A nanobody against a cyanobacterial DUF1795 protein

The starting design is a 117-residue nanobody that sets all three CDR loops against a largely hydrophobic surface of helices and strands. Its target is a DUF1795 domain-containing protein, or possibly one domain of it, from unclassified Leptolyngbyaceae.

Target sequence: MAATSRVPLLTLEDLPPGFIRNSDETMQSSSSGAIANCEAARAQGYAFVLQHDGDAIEQVCVTSSPLSSIFGENETTSPVGEAFLDAMLSSPDALSQLLGQEKPADLEFLELTDIGDSAVGFRGTVEAIGKADIALFREGATLNTIFIIHPNRPVPLTSLQEVASQLSERL

Starting design: QVQLQESGGGLVQPGGSLRLSCAASGFTYSVLIMRWYRQAPGEEREFVAFIVWNQPTENYADSVKGRFTISRDNGKNTLYLQMNSLKPEDTAVYFCVALDLGLSQSWGQGTQVTVSS

The predicted pose of the binder on its target:
């Protein structure tokens, strides 16, 4: 009941002009590997793409998951999960450990202001999707991610801080 | 394409032990957390244990605490579940489940564990 009454976390009005919802299999076939899978975000209805002449210029993929679905469904598991997340999202060093061997060589820490209970942002080239701005943050009993994929631009058109702020207000 | 393959299930008597393995490959994003879930016939999937992939942090459902141990092999991207002191209520299909940086959850095919006297 309560879960079905929630305001959408992100809509097209929250993004720069020209984005459309990425729910069409046709969009994936028009990409020579530039469009991220974003399967979880697509399933939740929060995958968006900006296209020009059939090429994806920028993608935004947002996924929100309850901690109970990640760490188990009881009270004794949730505090361990929250403590872990808060520690891992606390600094660039913690982020590097979390990413492990998959850490982008061009990793840049991005500051996020007033986002959730704990948050980390970064920019880097992720294998298979290209250059991206990424946020990972805990808001109450949810873990949330934002991917802004901008393979041909050093800085995205979409603001990571602004998207994160919208999510944080609506979670 | 992410692939998770469980093995090590089987038939065991109460009080016995089994070690499940889950070989993981094909991830696009960093794996954050690996889990074991189980499902008995006619029941919903039940959380068993989690481990943070790149940190020594794990926890367990109350029903398995002290009997089961989740672990990993860094060199082989393999997840394990050591199950000791098995009981008939542990009978289920056991799934390994990965959560990656994009919060996609990937499920293995499952391995049957049967504890029967």
């Amino acid at each position: 009941m309560a879960a079905t009454s929630r305001v959408p976390l992100l809509t097209l009005e929250d993004l720069p002009p020209g984005f459309i919802r990425n729910s069409d299999e046709t969009m994936q076939s028009s990409s020579s590997g530039a469009i991220a899978n974003c399967e979880a975000a697509r399933a939740q209805g929060y995958a968006f793409v900006l296209q020009h002449d059939g090429d994806a210029i920028e993608q935004v993929c947002v996924t929100s998951s309850p901690l109970s679905s990640i760490f188990g469904e009881n009270e004794t598991t949730s505090p361990v999960g929250e403590a872990f997340l808060d520690a891992m999202l606390s600094s660039p060093d913690a982020l590097s450990q979390l990413l492990g061997q998959e850490k982008p060589a061009d990793l840049e820490f991005l500051e996020l202001t007033d986002i959730g209970d704990s948050a980390v942002g970064f920019r880097g080239t992720v294998e298979a999707i290209g250059k991206a701005d990424i946020a990972l943050f805990r808001e109450g009993a949810t873990l949330n991610t934002i991917f802004i994929i901008h393979p041909n631009r050093p800085v995205p058109l979409t603001s990571l801080q602004e998207v994160a702020s919208q999510l944080s207000e609506r979670l | 394409q992410v692939q998770l393959q469980e093995s090590g299930g089987g038939l065991v008597q109460p009080g016995g032990s089994l070690r499940l393995s889950c070989a993981a490959s094909g991830f696009t994003y960093s794996v954050l957390i690996m889990r074991w879930y189980r499902q008995a016939p006619g029941e919903e999937r039940e959380f068993v244990a989690f481990i943070v992939w790149n940190q020594p942090t794990e926890n367990y459902a109350d029903s398995v605490k002290g009997r089961f141990t989740i672990s990993r092999d860094n060199g082989k991207n393999t997840l394990y579940l050591q199950m000791n002191s098995l009981k008939p209520e542990d009978t289920a299909v056991y799934f390994c489940v990965a959560l990656d940086l994009g919060l996609s959850q990937s499920w293995g095919q499952g391995t049957q564990v049967t504890v029967s006297s």

Numbering runs sequentially along each chain and follows no antibody scheme. CDR3 lies on the target's strands, near T63 and L143 to F147. CDR2 covers the helical residues F71, V80, F84 and Q97, while CDR1 reaches from I70 and F71 past L98 to V126 and I129. All structures here are computed, and every effect on binding is estimated from them without measurement. Each variant is built on and compared with the reference, the best design up to that point.

The first variant is Y29N, in CDR1, where the tyrosine rests against target V126, I129 and F147. This binder is predicted to bind more weakly than the reference. The asparagine trades those hydrophobic neighbours for target E102, and binder L103 loses contact with target N144. A polar amide may be a poor match for this patch.

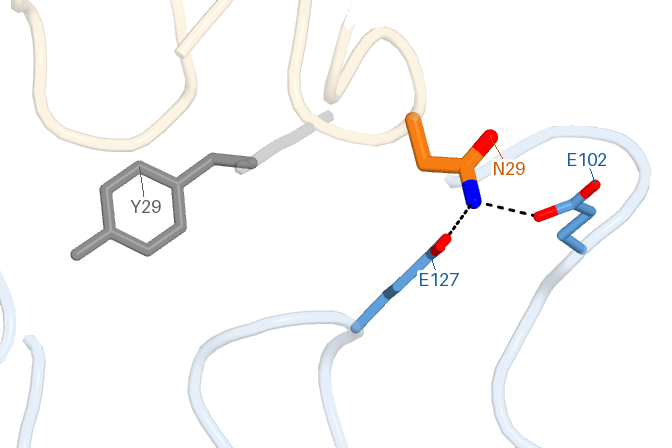
Y29N near target E102 and E127, with the old binder superposed on the new pose, the old side chain gray, the new one orange and target residues blue. Throughout, dashed lines are the polar contacts of just the one model drawn; only those that persist from model to model count as bonds in the text.

The same tyrosine is next changed by Y29P. No net effect on binding is predicted. Proline makes no lasting contact with the target, so the aromatic ring appears dispensable, and its loss alone cannot explain the asparagine result.

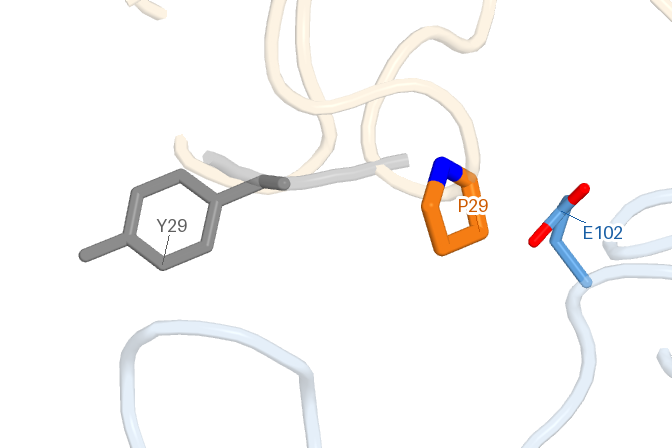
Y29P near target E102, with the old binder superposed on the new pose.

L101A shortens a CDR3 leucine that leans on target F147. The binder bearing it is expected to engage the target far less tightly than the reference does. No reliable pose emerges, but a methyl group probably cannot fill the hydrophobic space that leucine occupies.

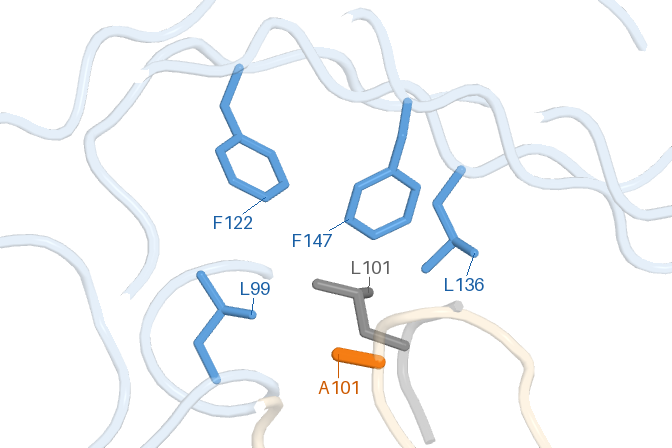
L101A, laid onto the earlier design's pose, with target L99, F122, L136 and F147.

L103F alters the CDR3 leucine seated among target T63, L143, N144 and T145. Predicted binding is much weaker than that of the reference. The model cannot place this binder with confidence, which suggests that the site has little room for a rigid ring.

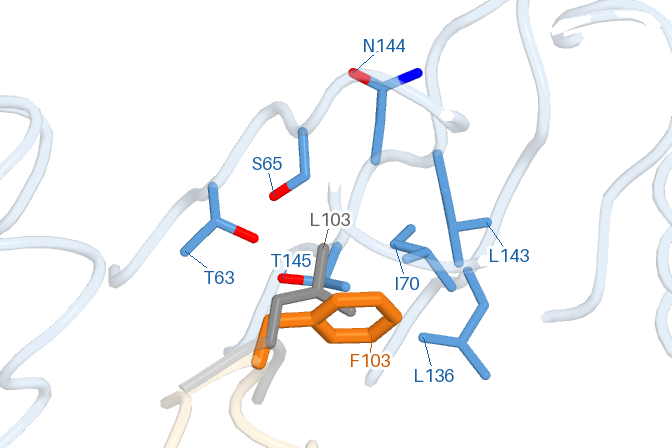
L103F with target T63, L143, N144 and T145.

In CDR2, Q55S changes a glutamine that touches target Q97. The computed result is essentially unchanged binding. Serine keeps no consistent contact, so the glutamine seems to contribute little.

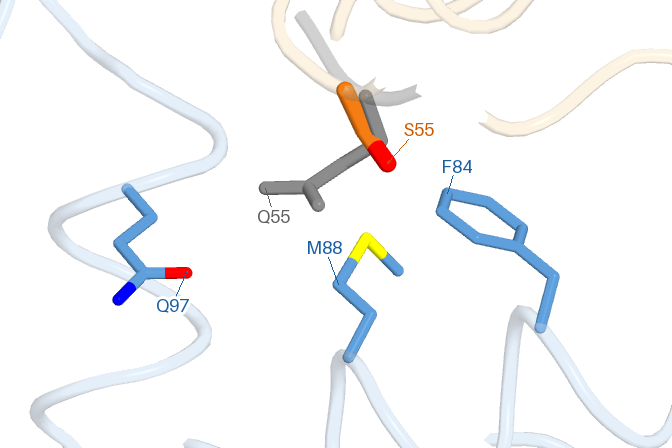
Q55S with target F84, M88 and Q97.

L32M and L103Y are made together, one at the CDR1 leucine against target L98 and the other beside target T63 and L143 to T145. This binder is predicted to engage far less tightly than the reference, and its placement is uncertain. The changes cannot be separated, although the phenylalanine result makes the tyrosine a plausible cause.

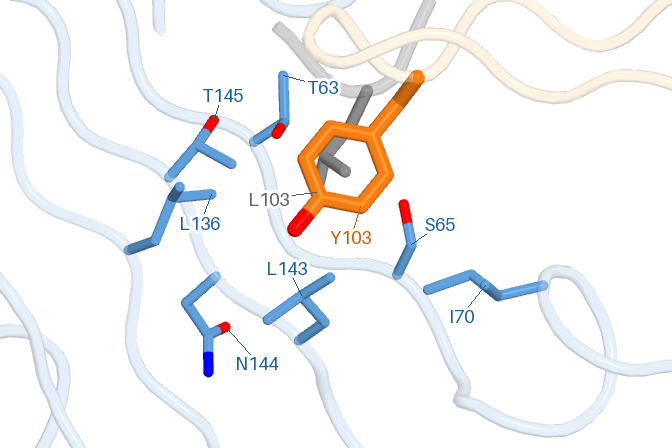
L103Y with target T63, L143, N144 and T145.

N54I replaces a CDR2 asparagine that hydrogen-bonds to the backbone of target L98 and touches target G100. The variant is expected to bind more weakly than the reference. Isoleucine meets target Q97 and L98, and binder L32 gains target L136, but these contacts apparently do not repay a hydrogen bond that a hydrocarbon side chain cannot make.

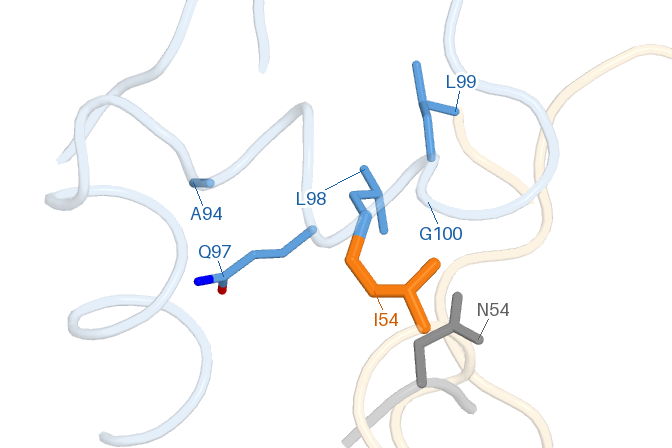
N54I with target Q97, L98, L99 and G100.

The binder is next changed by L103W, again at the leucine held by target T63 and L143 to T145. A severe impairment of binding is predicted, with no dependable pose. Like the smaller rings, the indole is probably too bulky for this site.

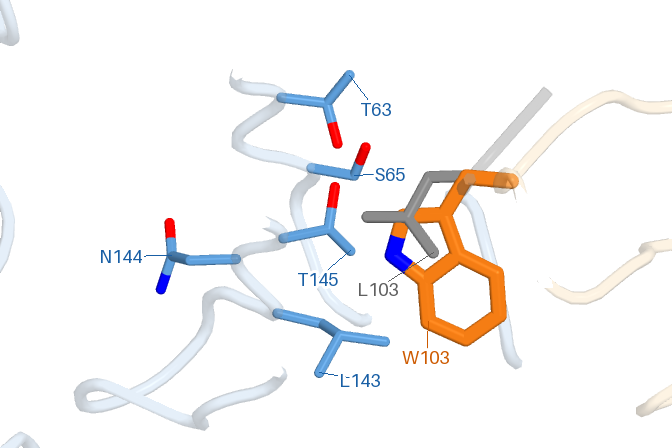
L103W with target T63, L143, N144 and T145.

L99W enlarges the binder's CDR3 leucine that lies against target I70. In the model, this binder engages about as tightly as the reference. Tryptophan keeps I70 and adds target L143, but the pose shifts. Binder L103 gives up target T63 and L143 for F147, and binder Y29 loses F147, so gains and losses may cancel.

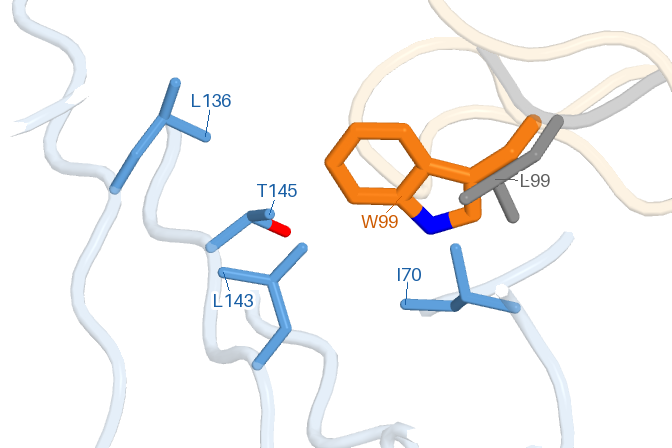
Binder L99W with target I70, L136, L143 and T145.

Q55M returns to the glutamine beside target Q97. This binder is predicted to bind more strongly than the reference. Methionine retains Q97 and also reaches target M88 and L98. A long, flexible, nonpolar side chain seems to exploit a hydrophobic surface that neither glutamine nor serine uses. The variant becomes the reference, and M55 is carried forward.

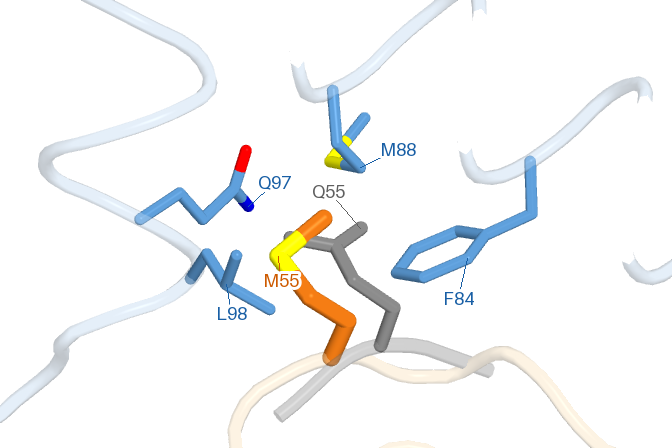
Q55M with target F84, M88, Q97 and L98.

V31A, at a CDR1 valine that only grazes target E102, is combined with L103P, at the leucine against target T63 and L143 to T145. A large loss of binding is computed, and no pose is trustworthy. Proline could both vacate the leucine's site and distort CDR3, though a contribution from V31A cannot be excluded.

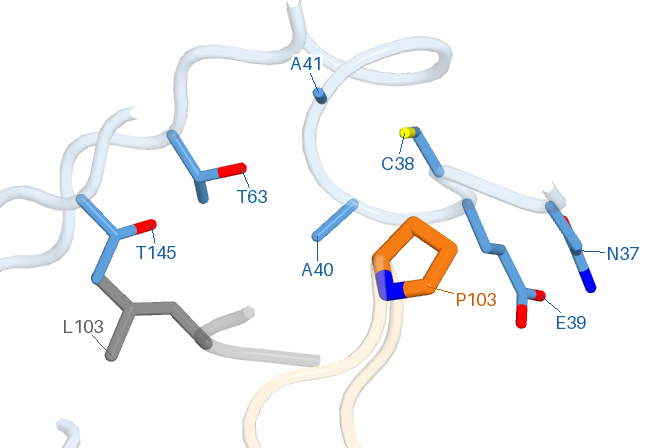
L103P, laid onto the earlier design's pose, with target N37 to A41, T63 and T145.

The next variant pairs L32W with N59H. L32 touches target L98, while N59, in CDR2, now hydrogen-bonds to the backbone of target T76 and contacts T77. The binder is expected to engage far less tightly than the reference. Tryptophan reaches target L85, M88, L98, L136 and L143, and histidine meets target V80 without the hydrogen bond. Meanwhile binder F47 loses target F71, and binder L101 loses target L136 and F147. The indole may displace more useful contacts than it makes, but neither change is isolated.

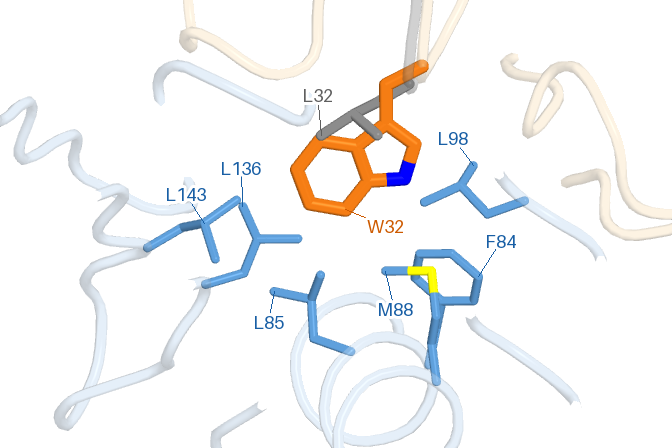
L32W with target F84, L85, M88, L98, L136 and L143.

T28Y changes a CDR1 threonine that skims target V126 to I129. Predicted binding matches that of the reference. Tyrosine lies against target N37, A128 and I129 and hydrogen-bonds to the N37 backbone, while binder L101 loses target L136. The new contacts may simply offset that loss.

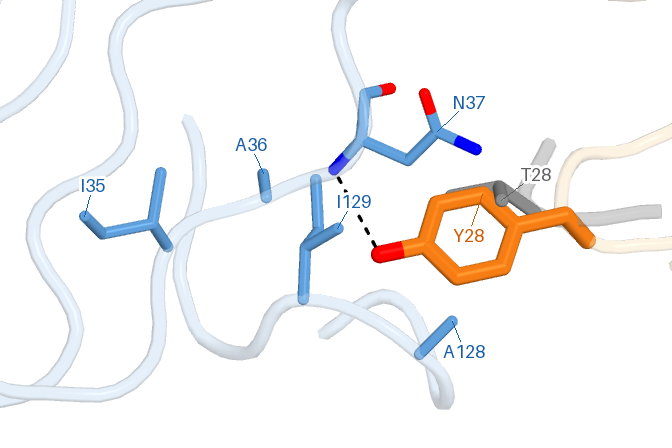
T28Y with target N37, A128 and I129.

G102M adds a side chain to the CDR3 glycine whose backbone hydrogen-bonds to target T63. The computed consequence is enhanced binding. The hydrogen bond survives and methionine settles against target C38 and F147, although binder L101 again loses target L136. The side chain probably fills nonpolar space that glycine leaves empty. This variant, carrying M55 and M102, becomes the reference.

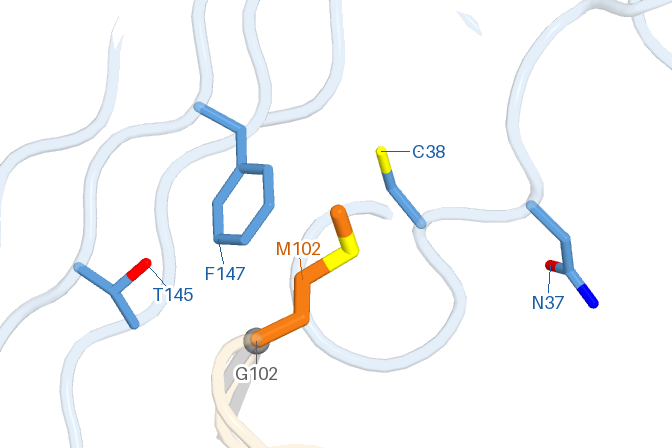
G102M with target N37, C38, T145 and F147.

T57V alters the CDR2 threonine resting on target F84. This binder is predicted to engage as tightly as the reference. Valine has nearly the same shape and keeps the contact, so the hydroxyl appears unimportant.

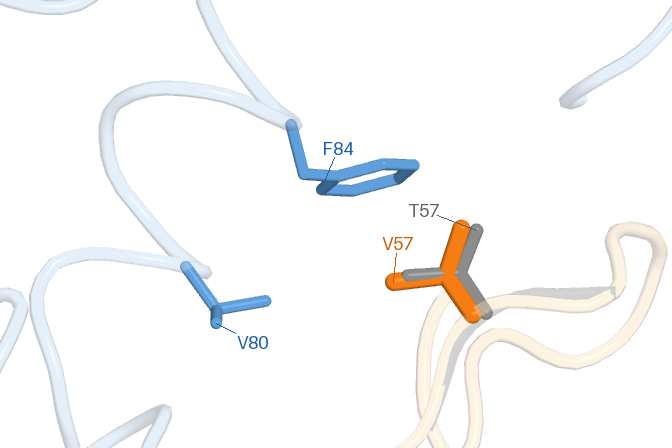
T57V with target V80 and F84.

L32I and L103I move the branch point in two leucines, the first against target L98 and the second against target T63 and L143 to T145. The variant is expected to bind more weakly than the reference. I32 keeps its partner, but I103 retains only T145, and binder Y29 loses target F147. This points tentatively to position 103, where shape may matter as much as size.

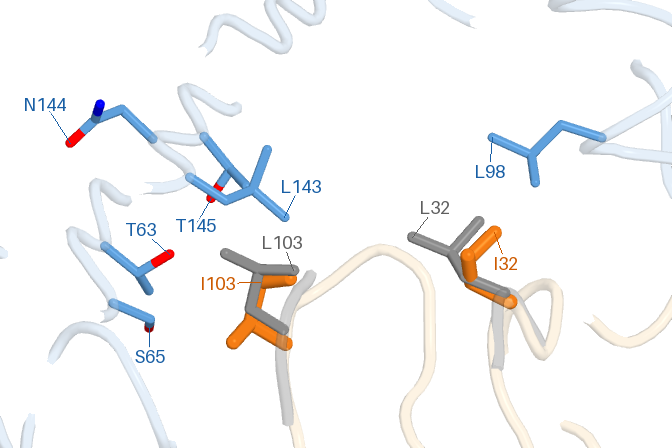
L103I and L32I with target T63, L98, L143, N144 and T145.

L32G and T57Y change the residues touching target L98 and F84, respectively. Impaired binding is predicted. Glycine scarcely reaches L98, while tyrosine covers target A83 and F84. Binder Y29 gains a backbone hydrogen bond to target E102, and binder I33 and F47 gain target F84 and T77. However, Y29 loses target F147, and binder N54 loses both its hydrogen bond to target L98 and its contact with G100. Loosening around L98 is a plausible cause, though either change could be responsible.

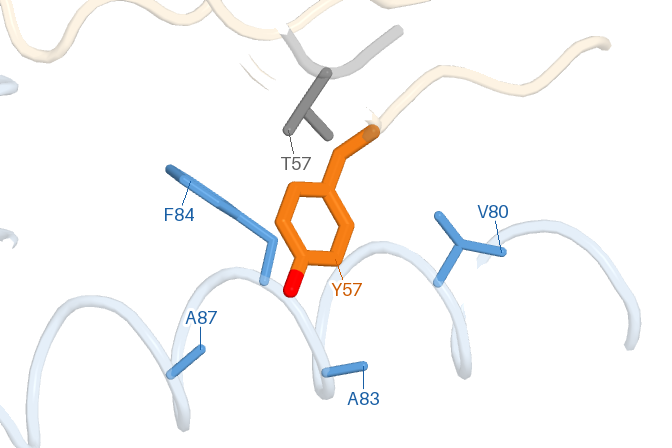
T57Y with target V80, A83, F84 and A87.

Y29L, at the tyrosine against target V126, I129 and F147, is combined with V52F, at a CDR2 valine touching target F84. This binder is predicted to engage more tightly than the reference. Leucine keeps V126 and F147, and phenylalanine spans target F71, F84 and L98. Binder F27 also gains target E102, and binder M55 gains target F84. Fuller packing between the helices is an attractive explanation, but the credit belongs to the pair, and both changes are kept.

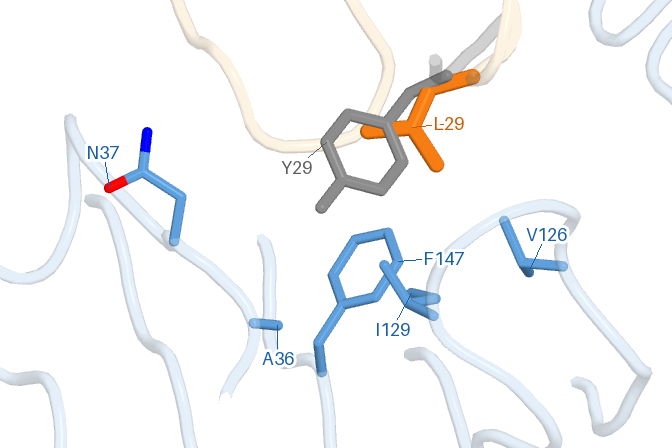
Y29L with target V126, I129 and F147.

This variant is the best design overall. It carries Y29L, V52F, Q55M and G102M, has a confidently modelled interface, and is predicted to bind far more strongly than the starting design.

Final design: QVQLQESGGGLVQPGGSLRLSCAASGFTLSVLIMRWYRQAPGEEREFVAFIFWNMPTENYADSVKGRFTISRDNGKNTLYLQMNSLKPEDTAVYFCVALDLMLSQSWGQGTQVTVSS

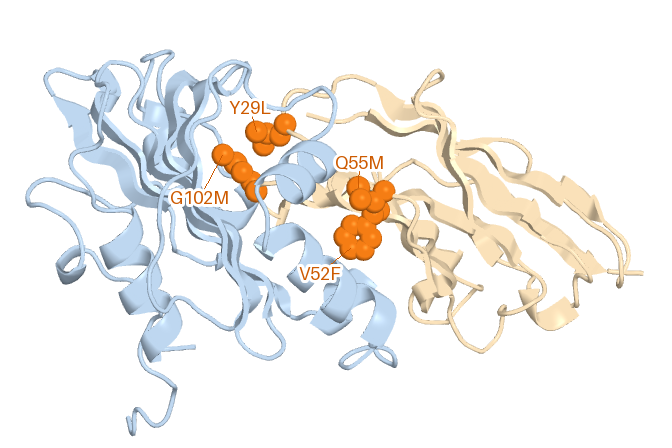
The final complex, with the target pale blue, the binder pale orange and side chains that differ from the start as orange spheres.

For this target, the predictions favor hydrophobic side chains fitted to two neighbouring surfaces. On the strands, the binder is best served by leucine at 101 against target F147, methionine at 102 against target C38 and F147, and leucine at 103 among target T63 and L143 to T145. On the helices, the predictions favor methionine at 55 near target M88 and Q97, leucine at 32 against target L98, and phenylalanine at 52 between target F71 and F84, the last tested only alongside leucine at 29. Binder N54 appears worth keeping for its hydrogen bond to the target backbone. Binder positions 28, 57 and 99 tolerate the single changes tried, without predicted gain.

The predictions argue against asparagine at binder position 29, isoleucine at 54, alanine at 101 and, most consistently, replacing L103, above all with an aromatic residue. Every variant altering L32 also fares worse, though always with a second change. Added bulk appears to help only where it fills free space and leaves the main anchors seated.